# Side-chain requirements of a minibinder for a bacterial ASCH domain

The binding site on this bacterial ASCH domain-containing protein posed a problem of mixed chemistry. Exposed backbone groups, a cluster of arginines and a patch of methionine and aromatic side chains lay close together. Any partner had to cover nonpolar surface while compensating nearby polar groups for the water it displaced.

Target sequence: MVAYNFQSQFVDAIESGTKSHTVRRISKRRHAREGDRLQLYTGMRTKACRKILDPDPVCLKVQNIVLEVGDESIVAAEIDGTPVNDLAPFASSDGFESLETFHRFWRMFHGVGTFHGKLIAWGAECHE

Starting sequence of the 76-residue minibinder: NLYKKLKEDEEALEELIKEARTYYKLFKSGKAYSSSAGQFDDDEDAEIAAEAVKKLIKEIEKKLKKLKKKLKEEKQ

Predicted starting complex, target first:
Amino acid sequence: MVAYNFQSQFVDAIESGTKSHTVRRISKRRHAREGDRLQLYTGMRTKACRKILDPDPVCLKVQNIVLEVGDESIVAAEIDGTPVNDLAPFASSDGFESLETFHRFWRMFHGVGTFHGKLIAWGAECHE
Amino acid sequence: NLYKKLKEDEEALEELIKEARTYYKLFKSGKAYSSSAGQFDDDEDAEIAAEAVKKLIKEIEKKLKKLKKKLKEEKQ
């Protein structure tokens, strides 16, 4: 079971199902694996902390992602070594209104350069 | 006109640097895990973001200095 915190701006998209994955930086922290239950929070370590989805969703897929973050745009992206030809659909499914807001988020929080991360996807738990 | 365009560029950079300074302060405060701040899972994420924002602030400061010099020249 692995926990991930989200900005409030992503909560509606996660609740509606239009966002069902997240990109997290590769670090010494262990990330989710297929089959893990995911605890998705907003406001973690604050009084406003709450779970976004109930029941906790199941991790369906974990891929490697690389983003080349430039001064004015995301210059290139790869998922498991395969180039992403059109980032606009990806940015939308990741909860951003545009490629511009997607780039601004990455530059602001991760900086210009090469970002190495995990793309963690989940699905709703279903009964038989 | 050129002066108006340069003034608009200055205003945009001033807003961006104000936002960046606000995030830098938050990231250094130990409260970076709030729902309004970012998607941080640990202190290392917050530290990396603080360093990225610090570099962005320095870049904007350099651009503003150059831009303000051009604005002074355009005033004649």

All structures and binding outcomes described here were computed rather than measured. Each candidate was made from, and compared with, the current lead, which was initially the starting design. Mutations always refer to the binder.

In the starting model, binder helices 1 and 2 lay against target Met108 and Phe109, and helix 2 also reached target Arg25. The loop between the helices ran along the target's N-terminal segment and toward its Arg24 and Arg29.

## The connecting loop and its surroundings

The first candidate, Tyr33Ala, removed a ring from the binder loop. Tyr33 had rested against target Arg45 and formed a backbone hydrogen bond to target Asn5. The mutation was expected to leave affinity intact, and the lead was retained. Ala33 made no persistent contact with the target, which suggested that the tyrosine's interactions contributed little.

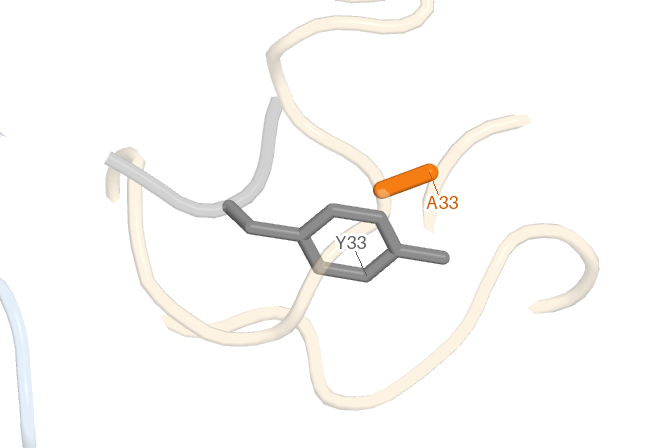
Tyr33Ala is shown with the old binder laid onto the new pose, the old side chain gray and the new one orange; target residues, blue in other close-ups, are too distant to be drawn. Here and below, any dashes link polar atoms that lie close in one sampled model; the text follows the consensus of the predictions, so the two can differ.

Glu19Arg + Gln39Tyr altered a helix 1 glutamate that formed a salt bridge with target Arg104, and a loop glutamine nestled among target Phe6, Phe10, Arg24 and Phe105. The pair weakened predicted binding and was set aside. No reliable pose emerged. Arg19 may have repelled target Arg104, or the tyrosine may have been too bulky for the glutamine's niche, but the effects were not separated.

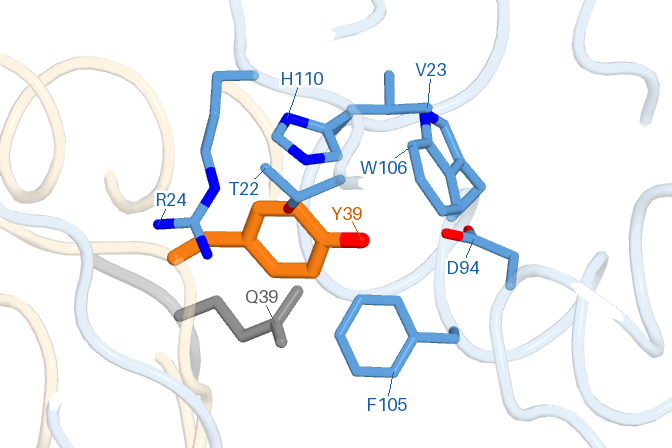
Gln39Tyr is shown with target residues including Arg24, Phe105, Trp106 and His110.

Phe40Tyr + Asp41Lys changed adjacent loop residues. Phe40 had touched target Phe109. Asp41 had formed salt bridges with target Arg24 and Arg29, hydrogen-bonded to the backbone of target Asn5, and lain against target Tyr4. In terms of modelled binding, the variant was impaired, and its placement was uncertain. A lysine facing arginines was a plausible cause, although the added hydroxyl at position 40 could also have contributed.

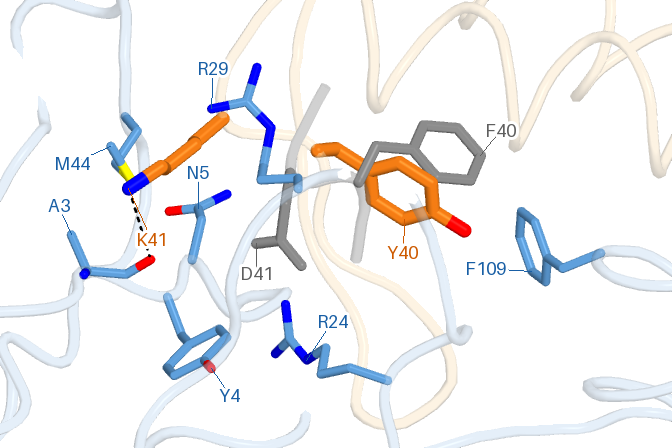
Phe40Tyr + Asp41Lys is shown with target residues including Tyr4, Asn5, Arg24, Arg29 and Phe109.

Ser35Met + Asp41Val replaced the same aspartate, along with a loop serine whose backbone paired with that of target Ser8. Applied to this binder, the combination was predicted to be detrimental. The complex could not be modelled with confidence. Valine's side chain cannot accept a hydrogen bond and may have left the backbone of target Asn5 unsatisfied, while the methionine's role remained unresolved.

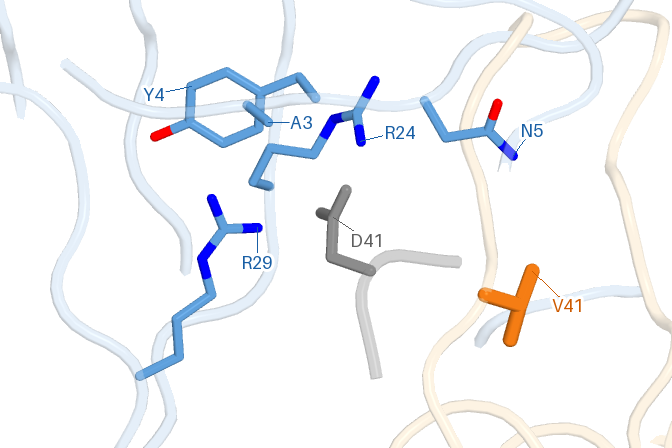
Asp41Val is shown with the variant laid onto the earlier design's pose, near target Ala3, Tyr4, Asn5, Arg24 and Arg29.

## The helical faces and adjoining loop

Tyr33Ser + Asp45Met removed the ring beside target Arg45 and a helix 2 carboxylate that paired with target Arg25. Against the current lead, it was computed to be a likely tie and was not carried forward. Ser33 only grazed target Met44 and Arg45, Met45 lay along target Arg25, and binder Leu16 gained contact with target Arg104. Arginine offers a hydrocarbon stem as well as a charge, so nonpolar packing may have offset the lost salt bridge.

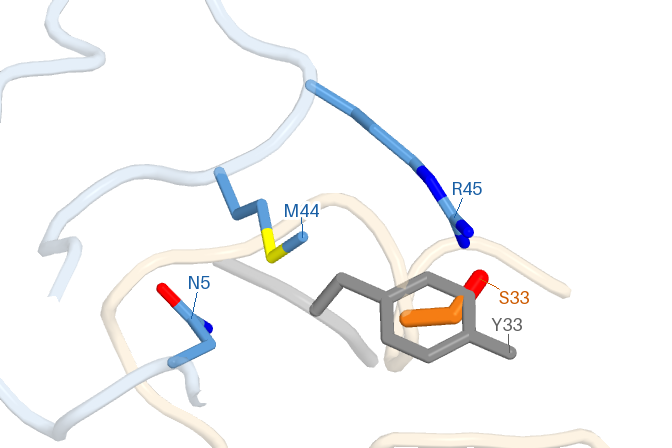
Tyr33Ser is shown with target Asn5, Met44 and Arg45.

Tyr23Phe + Leu56Asp involved both helices. Tyr23 in helix 1 had covered target Met108 and Phe109, and Leu56 in helix 2 had touched the same methionine. The mutations were expected to lower affinity, and they yielded no dependable pose. Removing water from a carboxylate to set it against methionine is costly, which made Asp56 the likelier cause, though loss of the tyrosine hydroxyl could not be excluded.

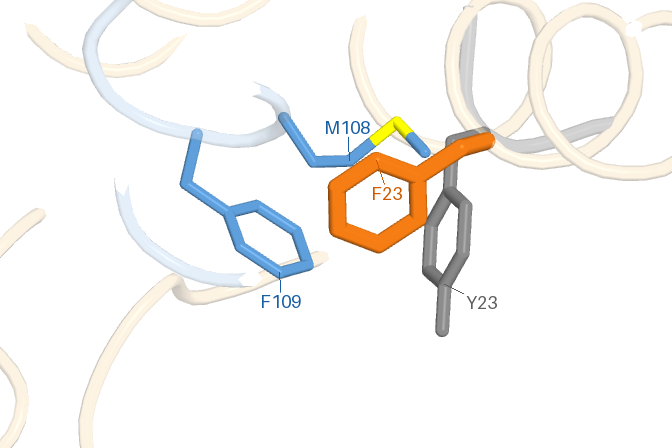
Tyr23Phe is shown with the variant laid onto the earlier design's pose, beside target Met108 and Phe109.

## Around the arginine cluster

Ser34Gln + Asp41Pro changed a loop serine that brushed target Asn5, Gly43 and Thr46, together with the aspartate linking target Asn5, Arg24 and Arg29. The pair weakened binding in the prediction, and no bound arrangement was well supported. Proline lacks a polar side chain and restricts the backbone, so it may have disrupted both hydrogen bonding and loop shape. Gln34 was not tested alone.

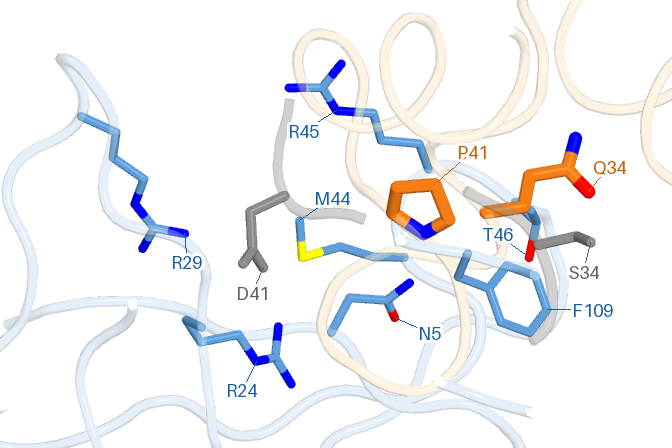
Ser34Gln + Asp41Pro is shown with the variant laid onto the earlier design's pose, near target residues including Asn5, Arg24, Arg29 and Thr46.

Asp41Asn exchanged the carboxylate facing target Arg24 and Arg29 for a neutral amide of similar size. Predicted binding was essentially unchanged, and the lead kept its aspartate. Asn41 hydrogen-bonded to the backbone of target Ala3 and Asn5, while the salt bridges disappeared, as did the contact between binder Phe40 and target Phe109. The negative charge therefore appeared dispensable. A compact side chain able to bond to the target backbone may have mattered more, consistent with the poorer candidates carrying lysine, valine or proline here.

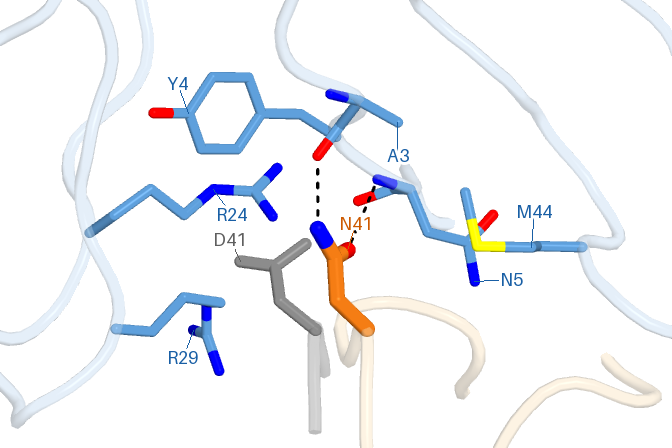
Asp41Asn is shown with target Ala3, Tyr4, Asn5, Arg24, Arg29 and Met44.

Asp42Tyr replaced the next loop residue, which had only glancing contact with target Arg25, Ser27 and Arg29. In this binder it was predicted to be detrimental to binding, and no trustworthy pose was obtained. The sparse original contacts did not explain the loss. The ring may have crowded the site, or the aspartate may have stabilized the start of helix 2.

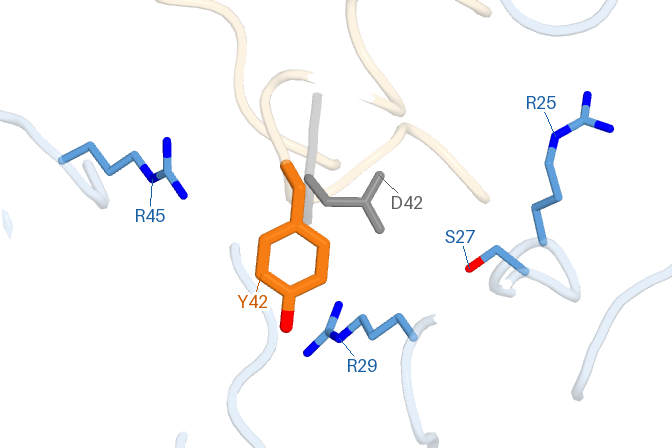
Asp42Tyr is shown with target Arg25, Ser27, Arg29 and Arg45.

## Helix 2 and the hydrophobic patch

Asp45Arg + Val53Pro altered helix 2 where Asp45 paired with target Arg25 and Val53 leaned on target Met108. Against the current lead, it likely lost on computed binding. Its contacts could not be assigned reliably. Because a candidate with methionine at position 45 had been tolerated, loss of the acid alone seemed an insufficient explanation. Repulsion between arginines or distortion of the helix by proline was more plausible.

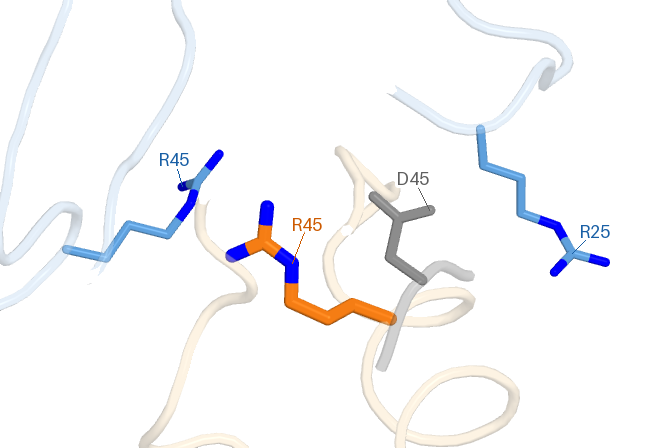
Asp45Arg is shown with target Arg25 and Arg45.

Tyr33Ile + Ala49Val placed branched side chains at the loop position beside target Arg45 and the helix 2 position touching target Phe109. The mutations were expected to preserve affinity, and the lead stayed as it was. Each new residue packed against the same partner as before, and binder Asp43 gained a salt bridge with target Arg45. Position 49 apparently had room for a little more bulk, without evident benefit.

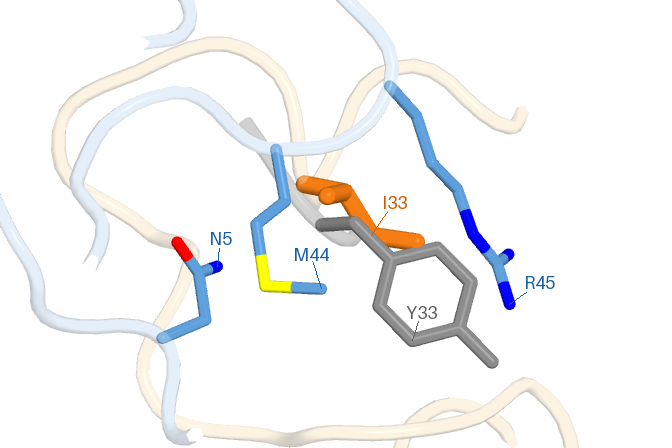
Tyr33Ile is shown with target Asn5, Met44 and Arg45.

Leu16Ile + Ala49Pro changed that same alanine and a helix 1 leucine that skimmed target Arg104, Arg107 and Met108. The pair weakened modelled binding and left the binder's position uncertain. Since valine had been accommodated at position 49, the likelier problem was proline's inability to donate a helical backbone hydrogen bond. A contribution from Ile16 remained possible.

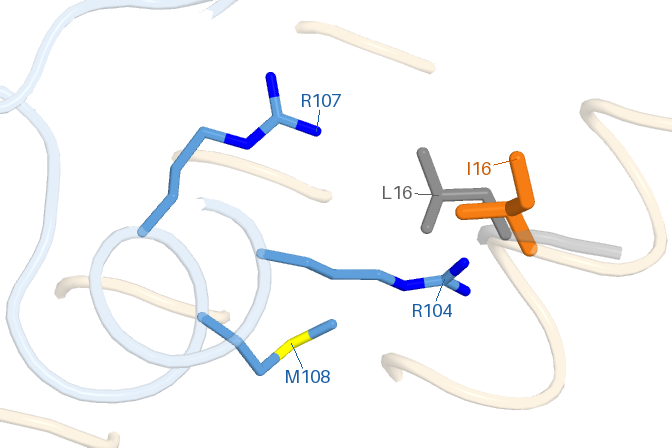
Leu16Ile is shown with the variant laid onto the earlier design's pose, near target Arg104, Arg107 and Met108.

Tyr33Phe + Ile60Asp removed the hydroxyl from the loop residue contacting target Asn5 and Arg45, and put an acid at a helix 2 position with no lasting target contact. In predicted binding the variant was improved, and it became the current lead. Asp60 formed a salt bridge with target Arg104, against which binder Leu16 gained packing and a backbone hydrogen bond. Phe33 held no steady contact. Given the tolerance of position 33, the new charge pair was the more plausible source of the gain, although neither mutation was isolated.

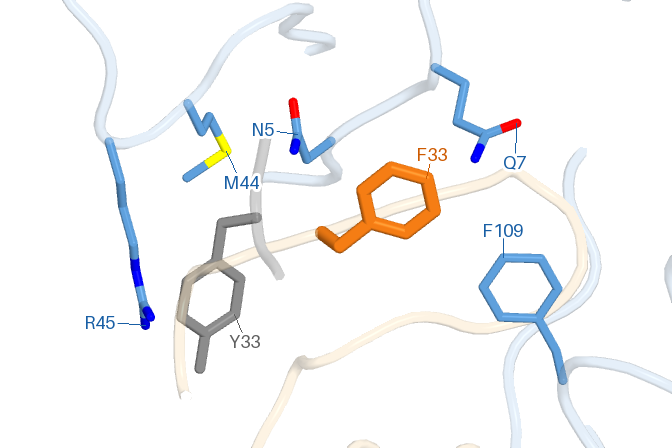
Tyr33Phe is shown with target Asn5, Gln7, Met44, Arg45 and Phe109.

## Helix 1 and the start of the loop

Phe27Tyr + Ser34Tyr modified a helix 1 ring resting on target Phe109 and a loop serine that, in the current lead, lightly touched target Asn5. Applied to this binder, the pair was predicted to be detrimental and was not kept. Tyr27 still met target Phe109, and Tyr34 packed against target Arg45, so the contacts did not account for the decline. Partial burial of the hydroxyl at position 27 or strain in the loop might have been responsible.

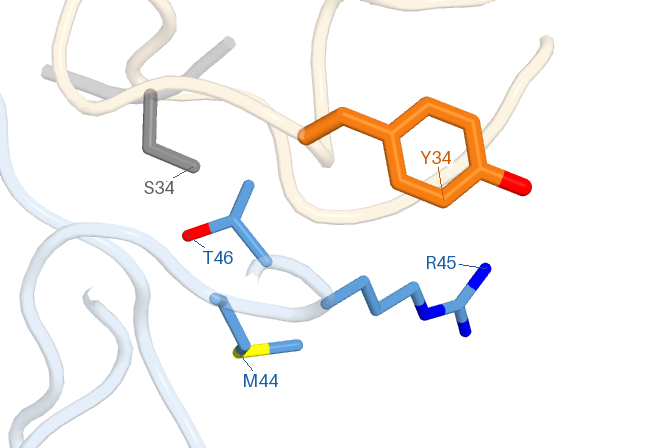
Ser34Tyr is shown with the old binder laid onto the new pose, near target Met44, Arg45 and Thr46.

Ser35Thr + Ser36Ile replaced loop serines with only marginal contacts in the current lead, Ser35 with target Asn5 and Gln7, and Ser36 with target Phe6. The candidate likely won on predicted binding and became the current lead. Thr35 paired backbone to backbone with target Ser8, as Ser35 had in the starting design, while Ile36 merely brushed target Gln7.

Elsewhere, binder Gly38 and Gln39 gained hydrogen bonds to the backbone of target Gln7, and binder Asp60 gained a salt bridge with target Arg107. Binder Leu16 lost its hydrogen bond to target Arg104. Threonine and isoleucine branch close to the main chain and favor extended conformations, so together they may have aligned the loop with the target backbone.

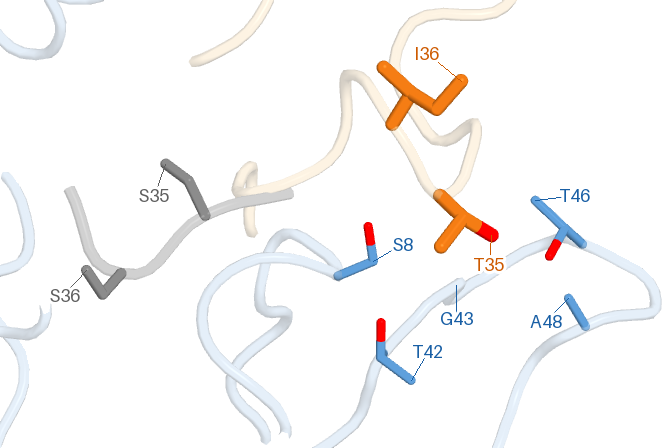
Ser35Thr + Ser36Ile is shown with the old binder laid onto the new pose, near target Ser8, Thr42, Gly43, Thr46 and Ala48.

Glu15Tyr replaced a helix 1 glutamate that had scarcely reached target Arg104. The mutation was expected to raise affinity and was carried forward. Tyr15 itself made no stable target contact. Binder Leu16 and Phe33 gained backbone hydrogen bonds to target Arg104 and Asn5, respectively, and binder Thr35 settled against target Thr42. Meanwhile, binder Glu19 lost its contacts with target Arg104 and Met108, and binder Asp60 lost its salt bridge with target Arg107. The benefit was presumably indirect, as these mixed changes offered no clear mechanism.

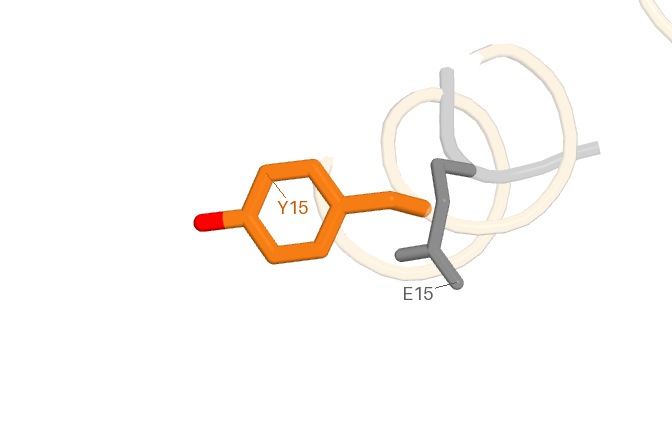
Glu15Tyr is shown with no target residue close enough to be drawn.

## The interface as a whole

The best design carried Glu15Tyr + Tyr33Phe + Ser35Thr + Ser36Ile + Ile60Asp. It ranked far above the starting design in predicted binding, and its interface was modelled with confidence.

Final sequence: NLYKKLKEDEEALEYLIKEARTYYKLFKSGKAFSTIAGQFDDDEDAEIAAEAVKKLIKEDEKKLKKLKKKLKEEKQ

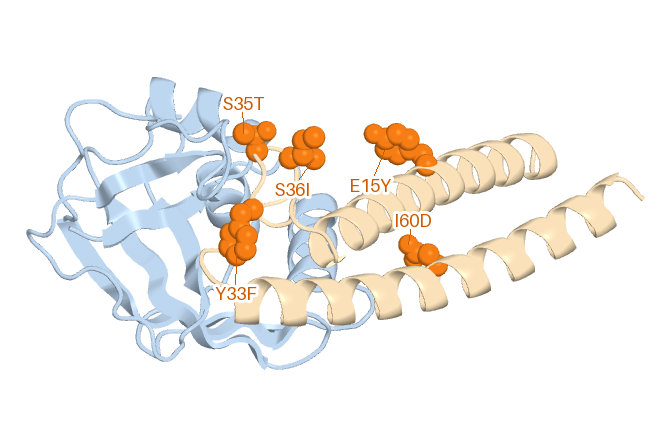
The whole final complex is shown with the target pale blue, the binder pale orange, and the side chains that differ from the start as orange spheres.

The predictions favored a binder loop that hydrogen-bonded along target Asn5, Gln7 and Ser8, largely through its own backbone. Within that loop, the branched pair Thr35 and Ile36 was preferred over serines, and Gln39 sat among the target's aromatic rings. Position 41 appeared to need a compact hydrogen-bonding side chain, either aspartate or asparagine, whereas position 33 accepted varied residues.

On the helices, the favored design covered target Met108 and Phe109 with aromatic Tyr23 and Phe27 and aliphatic Ala49, Val53 and Leu56, assisted by Phe40 from the loop. Binder acids met the surrounding arginines: Asp43 paired with target Arg45, Glu44 and the replaceable Asp45 with target Arg25, and Asp60 with target Arg104. Tyrosine was favored over glutamate at binder position 15 despite making no steady contact.

The predictions disfavored tyrosine at binder position 42. They also disfavored candidates with positive charges facing the target's arginines, proline in helix 2, valine or proline at position 41, an acid at position 56, or tyrosine at positions 27, 34, 39 or 40. Those further cautions came from paired mutations and were less certain for any single residue.